# A nanobody against an Aquimarina YEATS family protein

The surface covered by the nanobody consisted of β-strands and adjoining loops of a YEATS family protein from Aquimarina. It presented aromatic and aliphatic side chains alongside polar and charged ones.

Target sequence: MEQKYNLKAILNTNYEPITFRLKGKPHYQIFLQIESSSFDPGLDQVTYVEYKLHKTFKNRTRIAKSKHNNFEIEIKAWGTFVVQCTVGQKDAEPFVFSQDIKDVLEKKAV

Starting nanobody: DVQLQASGGGSVQAGGSLRLSCVASQNYTFGYFVGWYRQVPGSQRERVALIVDDGTNYAGSVEGRFTISRDNAKNSIYLQMNNLKPEDSAVYYCRAWKDGDYWGQGTQVTVSS

Residues are numbered sequentially along each chain, without an antibody numbering scheme. All structures were modelled, and every verdict on binding was a prediction drawn from the modelled interface rather than a measurement. Each round altered the best design so far and was compared with it.

## CDR loops over the target's strands

In round 1, changing the binder's Lys98 to Asp in CDR3 was computed to be unfavorable. The lysine had no steady partner, and the aspartate only grazed target Arg21, while binder Phe33 lost its packing against target Phe31. The charge reversal apparently gained too little in this setting, and the starting design was retained.

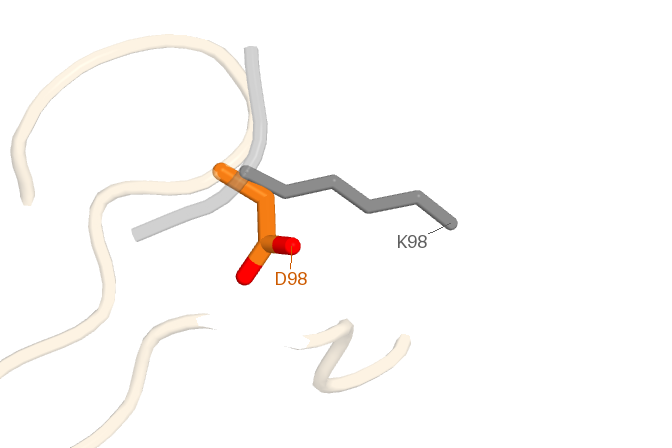
Binder Lys98 to Asp, with the old side chain gray and the new one orange; target residues, otherwise blue, are too distant to appear. Only one of the repeated predictions is pictured each time, with dashes for its possible hydrogen bonds; some don't hold up in repeat predictions, and the text doesn't count them.

Round 2 changed Phe33 to Leu in CDR1, which was computed to be favorable and was carried forward. The phenylalanine had rested against target Gln29 and Phe31, whereas leucine kept only Gln29. Neighboring binder Tyr32 gained packing and hydrogen bonding with Gln29, suggesting that the smaller side chain let the loop settle better.

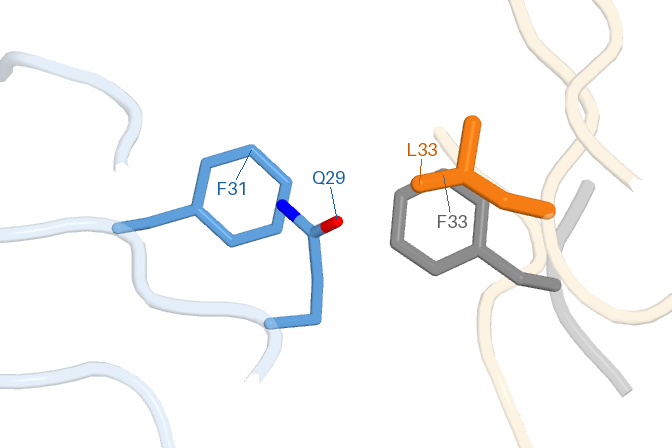
Binder Phe33 to Leu beside target Gln29 and Phe31.

The CDR2 substitutions of round 3, Asp53 to Tyr and Asn57 to Trp, were together computed to be strongly unfavorable. Both original residues had made only marginal contact. Tyr53 hydrogen-bonded to the backbone of target Thr19, and Trp57 lay against target Ile10 and Asn69. However, hydrogen bonds from binder Tyr32 to target Lys76 and from binder Tyr37 to target Glu74 disappeared, so the added bulk may have disturbed the fit elsewhere.

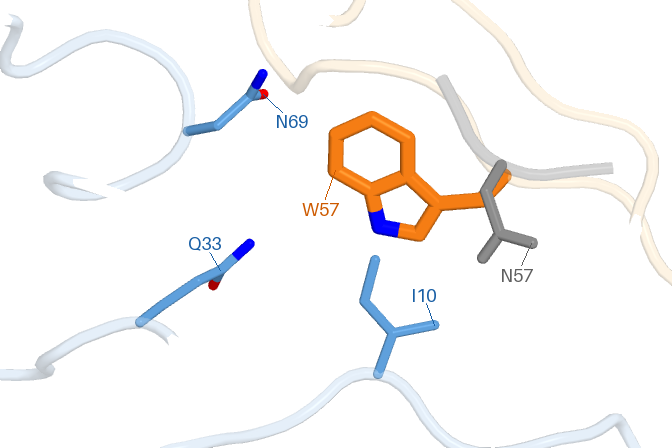
Binder Asn57 to Trp with target Ile10, Gln33 and Asn69.

Round 4 repeated Lys98 to Asp, now in the binder carrying Leu33, and this time it was computed to be favorable. The pose shifted, and the backbone of the previously unengaged position hydrogen-bonded to that of target Arg21. Binder Leu33 and Tyr37 gained packing against target Ile18 and Glu74, respectively, while binder Tyr32 left target Phe20 and Gln29. Asp98 was kept. Because only position 33 distinguished this variant from that of round 1, the benefit appeared to depend on the CDR1 background.

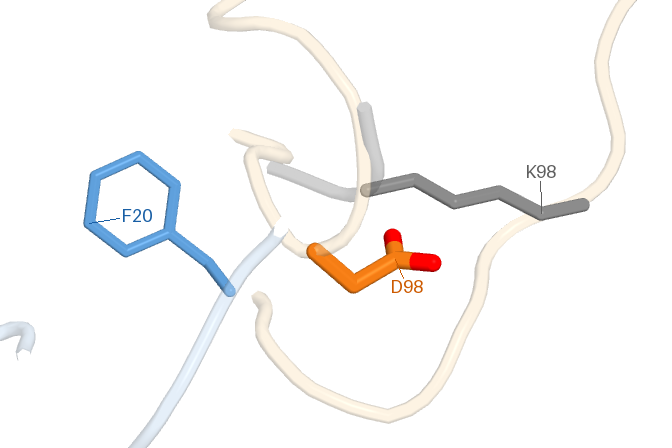
Binder Lys98 to Asp near target Phe20, with the old binder laid onto the new pose.

## CDR2 and CDR3 contacts

Asp99 to Phe in CDR3 was computed to be roughly neutral in round 5 and was not adopted. Either side chain only brushed target Arg21, which suggested that this position contributed little. A new backbone hydrogen bond between binder Gly60 and target His68 brought no evident advantage.

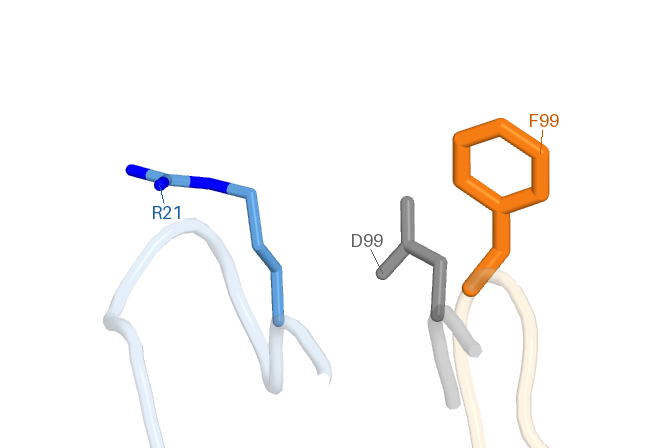
Binder Asp99 to Phe beside target Arg21.

For round 6, the computed effect of Asp54 to Gly in CDR2 was unfavorable. Removing the side chain eliminated its hydrogen bond to target Thr13, and packing was also lost between binder Leu33 and target Gln29 and between binder Trp97 and target Phe31. The aspartate probably helped to anchor the loop.

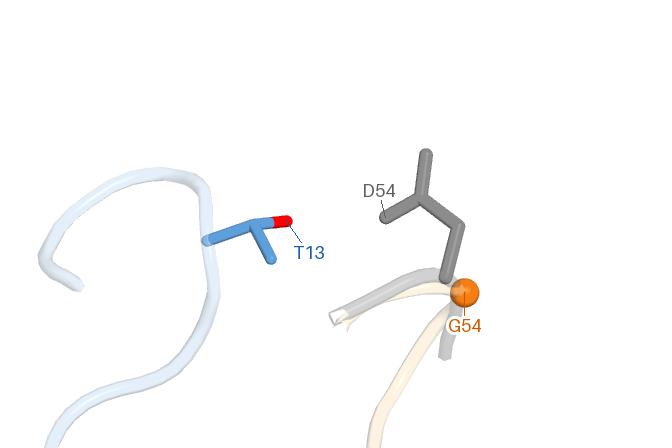
Binder Asp54 to Gly beside target Thr13.

Round 7 changed Gly100 to Ile in CDR3 and was computed to be unfavorable. Glycine had formed a main-chain hydrogen bond with the backbone of target Arg21, but isoleucine held no steady contact. A β-branched residue may have been unable to adopt the conformation that this pairing needed.

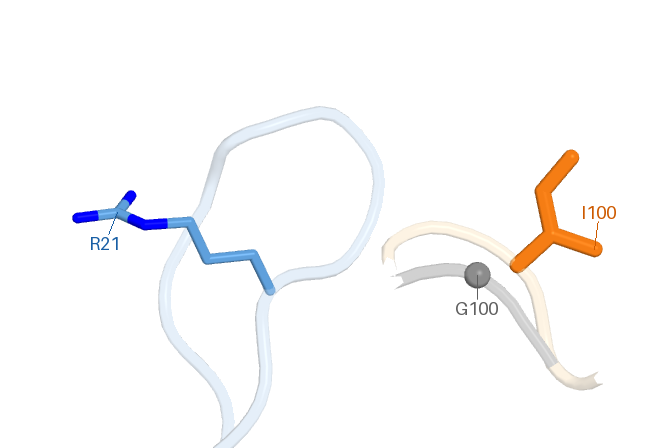
Binder Gly100 to Ile beside target Arg21.

Trp97 to Tyr, the CDR3 substitution of round 8, was computed to be unfavorable. Tryptophan had spanned target Phe20, Gln29 and Phe31 and hydrogen-bonded to Gln29. Tyrosine instead leaned on target Lys76 in a shifted pose. Although binder Tyr32 regained target Phe20 and Gln29, the smaller ring seemed a poor replacement for the broad indole.

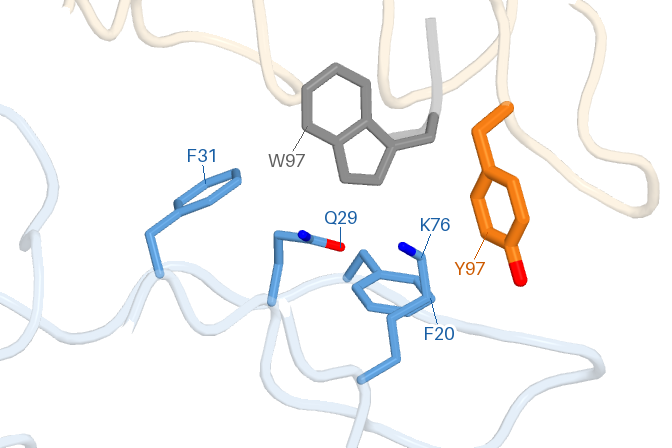
Binder Trp97 to Tyr among target Phe20, Gln29, Phe31 and Lys76.

Round 9 combined Val52 to Phe with Ala59 to Leu in CDR2, and the computed result was essentially unchanged. Phenylalanine covered target Asn12 and Ile18 as valine had, while leucine extended the alanine's contact with target His68 to Asn69. Binder Glu46 lost its packing against His68, and binder Arg47 lost backbone hydrogen bonds to the same target loop, possibly cancelling any gain. Neither substitution was kept.

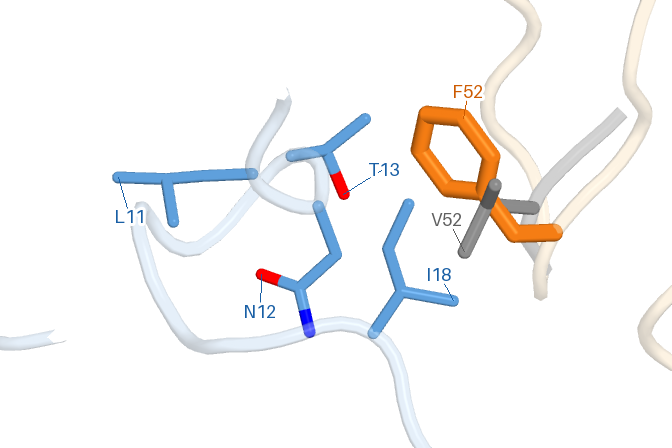
Binder Val52 to Phe with target Leu11, Asn12, Thr13 and Ile18.

## The strand face and its charged residues

In round 10, the binder substitutions Leu33 to Gln and Asp98 to Lys were computed to be strongly unfavorable. Glutamine exchanged the leucine's packing against target Ile18 and Gln29 for a hydrogen bond to the backbone of target Thr19. The restored lysine lost the backbone pairing with target Arg21, whose positive charge may also have repelled it. The separate costs could not be assigned.

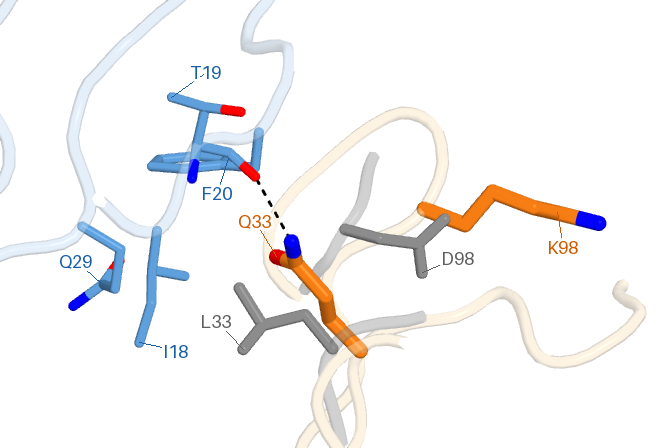
Binder Leu33 to Gln and Asp98 to Lys with target Ile18, Thr19, Phe20 and Gln29.

Changing Arg95 to His in CDR3 was computed to be highly unfavorable in round 11. Arginine had formed a salt bridge with target Glu74, despite lying near the like charge of target Lys76. The shorter, largely uncharged histidine found no lasting partner, and the pose shifted. The salt bridge therefore seemed to outweigh the nearby repulsion.

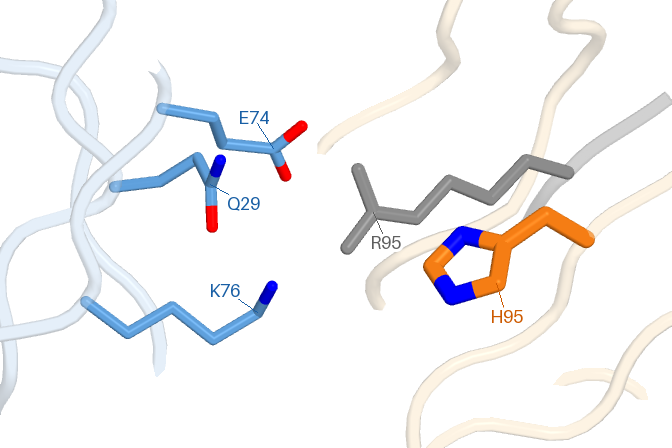
Binder Arg95 to His with target Gln29, Glu74 and Lys76.

Round 12, Leu50 to Tyr in CDR2, was computed to be strongly unfavorable. Leucine had packed against target Phe31, but the variant could not be placed reliably on the target. Crowding by the larger, more polar ring was plausible, although no contacts were available to confirm it.

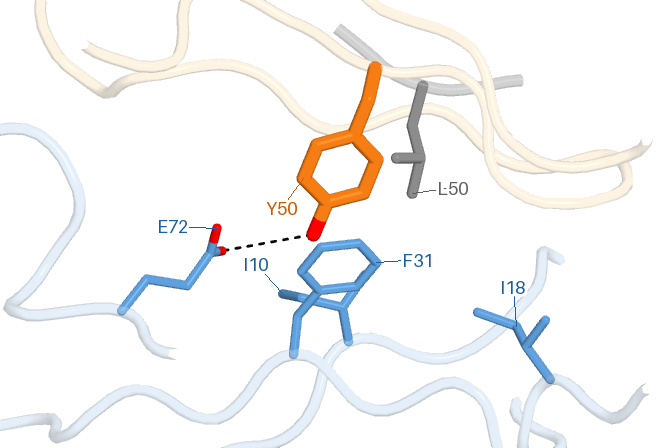
Binder Leu50 to Tyr with target Ile10, Ile18, Phe31 and Glu72.

## The rim of the interface

Val52 to Trp in CDR2 and Asp99 to Trp in CDR3, paired in round 13, were computed to be very unfavorable. Valine had rested on target Asn12 and Ile18, and aspartate had skimmed target Arg21, but no dependable pose emerged for the variant. Each position had earlier tolerated phenylalanine, so tryptophan may have exceeded the available space at one or both.

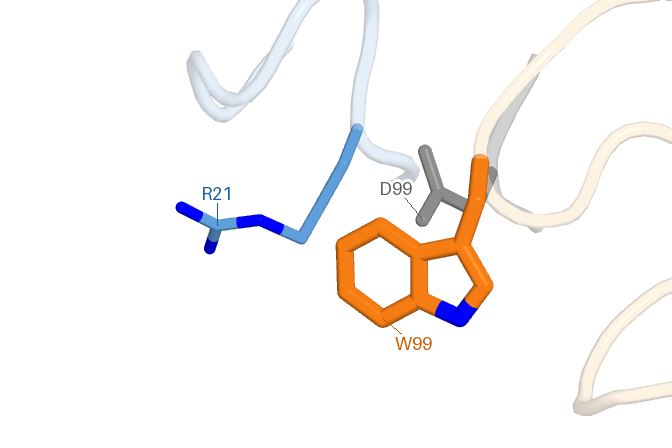
Binder Asp99 to Trp near target Arg21, with the variant laid onto the earlier design's pose.

Round 14 paired Tyr32 to His in CDR1 with Asn57 to His in CDR2; the combination was computed to be favorable and became the best design so far. His32 hydrogen-bonded to the backbone of target Thr19, which tyrosine had scarcely reached, and His57 preserved the packing against target Ile10. Binder Asp98 gained packing against target Phe20 and a hydrogen bond to the backbone of target Arg21, while binder Asp101 packed against target Lys76. The compact polar rings may have allowed closer seating, but neither was tested alone.

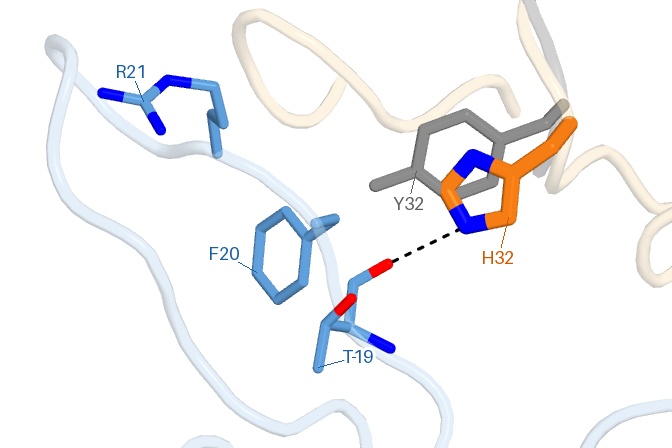
Binder Tyr32 to His beside target Thr19, Phe20 and Arg21.

In round 15, Tyr58 to Leu in CDR2 was computed to be about neutral and was not carried forward. Tyrosine had only a glancing contact with target Asn69, and leucine had no persistent one, consistent with a peripheral position.

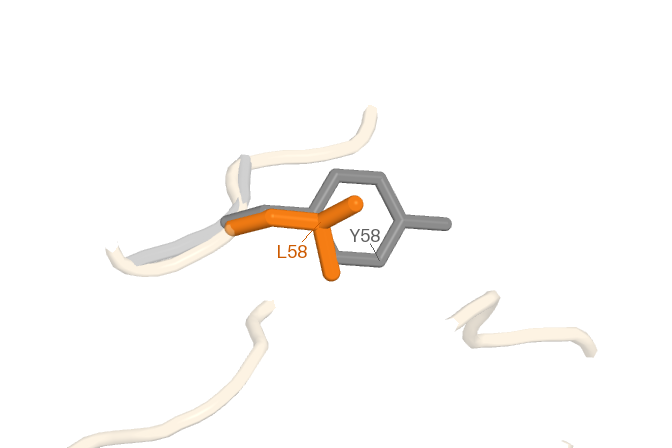
Binder Tyr58 to Leu, with no target residue near enough to be drawn.

## Polar contacts on the target's strands and loops

The binder substitutions Asp53 to Glu and Arg95 to Ser were computed to be strongly unfavorable in round 16. Position 53 remained in faint contact with target Asn12 and Thr13. Serine lost the salt bridge to target Glu74, and binder Trp97 lost its hydrogen bond to target Gln29 and its packing against target Phe31. Given round 11, removal of the arginine was the likelier cause, though a contribution from Glu53 was not excluded.

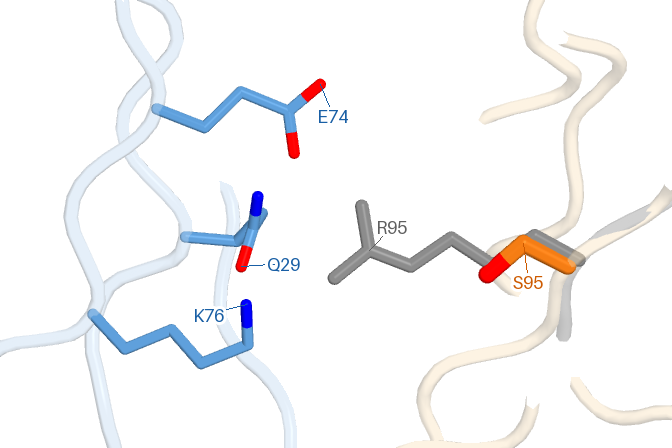
Binder Arg95 to Ser with target Gln29, Glu74 and Lys76.

Round 17 changed Ala59 to Tyr in CDR2, with a computed effect that was highly unfavorable. Tyrosine packed against target Asn69, which alanine had hardly touched, and binder Asp53 gained a hydrogen bond to target Thr13. However, binder Glu46 lost its packing against target His68, binder Arg47 a hydrogen bond to target Asn69, and binder Asp98 its packing against target Phe20. As with leucine in round 9, added bulk coincided with lost framework contacts, and the larger ring may have been harder to accommodate.

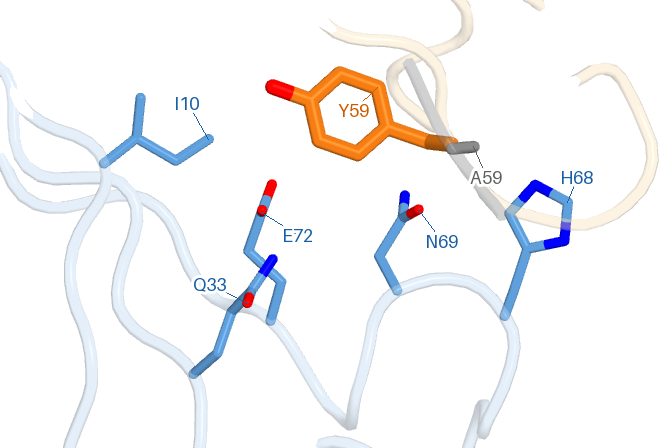
Binder Ala59 to Tyr with target Ile10, Gln33, His68, Asn69 and Glu72.

## The interface as a whole

The best design overall came from round 14 and carried Tyr32 to His, Phe33 to Leu, Asn57 to His and Lys98 to Asp. It was computed to be far more favorable than the starting nanobody, and its interface was predicted with confidence.

Final nanobody: DVQLQASGGGSVQAGGSLRLSCVASQNYTFGHLVGWYRQVPGSQRERVALIVDDGTHYAGSVEGRFTISRDNAKNSIYLQMNNLKPEDSAVYYCRAWDDGDYWGQGTQVTVSS

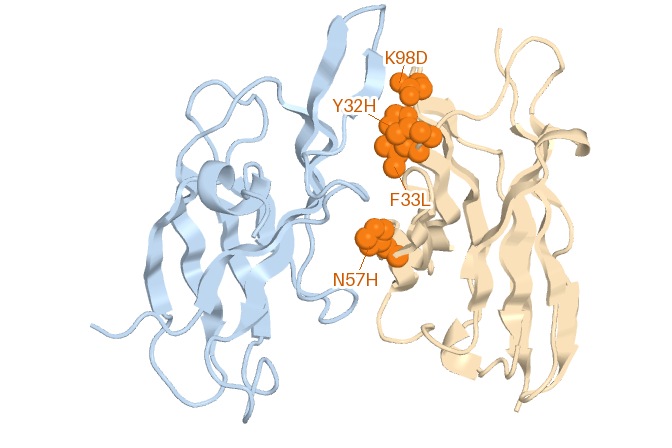
The final complex, with the target pale blue, the binder pale orange and the side chains that differ from the start as orange spheres.

The predictions favored a binder with a broad aromatic ring, Trp97, across target Phe20, Gln29 and Phe31, and a long positive side chain, Arg95, reaching target Glu74. Modest aliphatic residues at binder positions 33, 50 and 52 suited the patch around target Ile18 and Phe31. Binder Gly100 and Asp98, the latter in the presence of Leu33, engaged the backbone of target Arg21. Binder Asp54 and the pair His32 and His57 were preferred at the rim. Binder Tyr37, Arg47 and Asp101 also made polar contacts with target Glu74, Glu72 and Lys76, respectively, but were never varied.

The predictions disfavored smaller residues at binder positions 54, 95 and 97, isoleucine at 100, and tyrosine at 50 or 59, as well as large aromatics introduced together at 53 and 57 and tryptophans at both 52 and 99. On this surface, they favored preserving the central packing, salt bridges and backbone hydrogen bonds over adding bulk at the edges.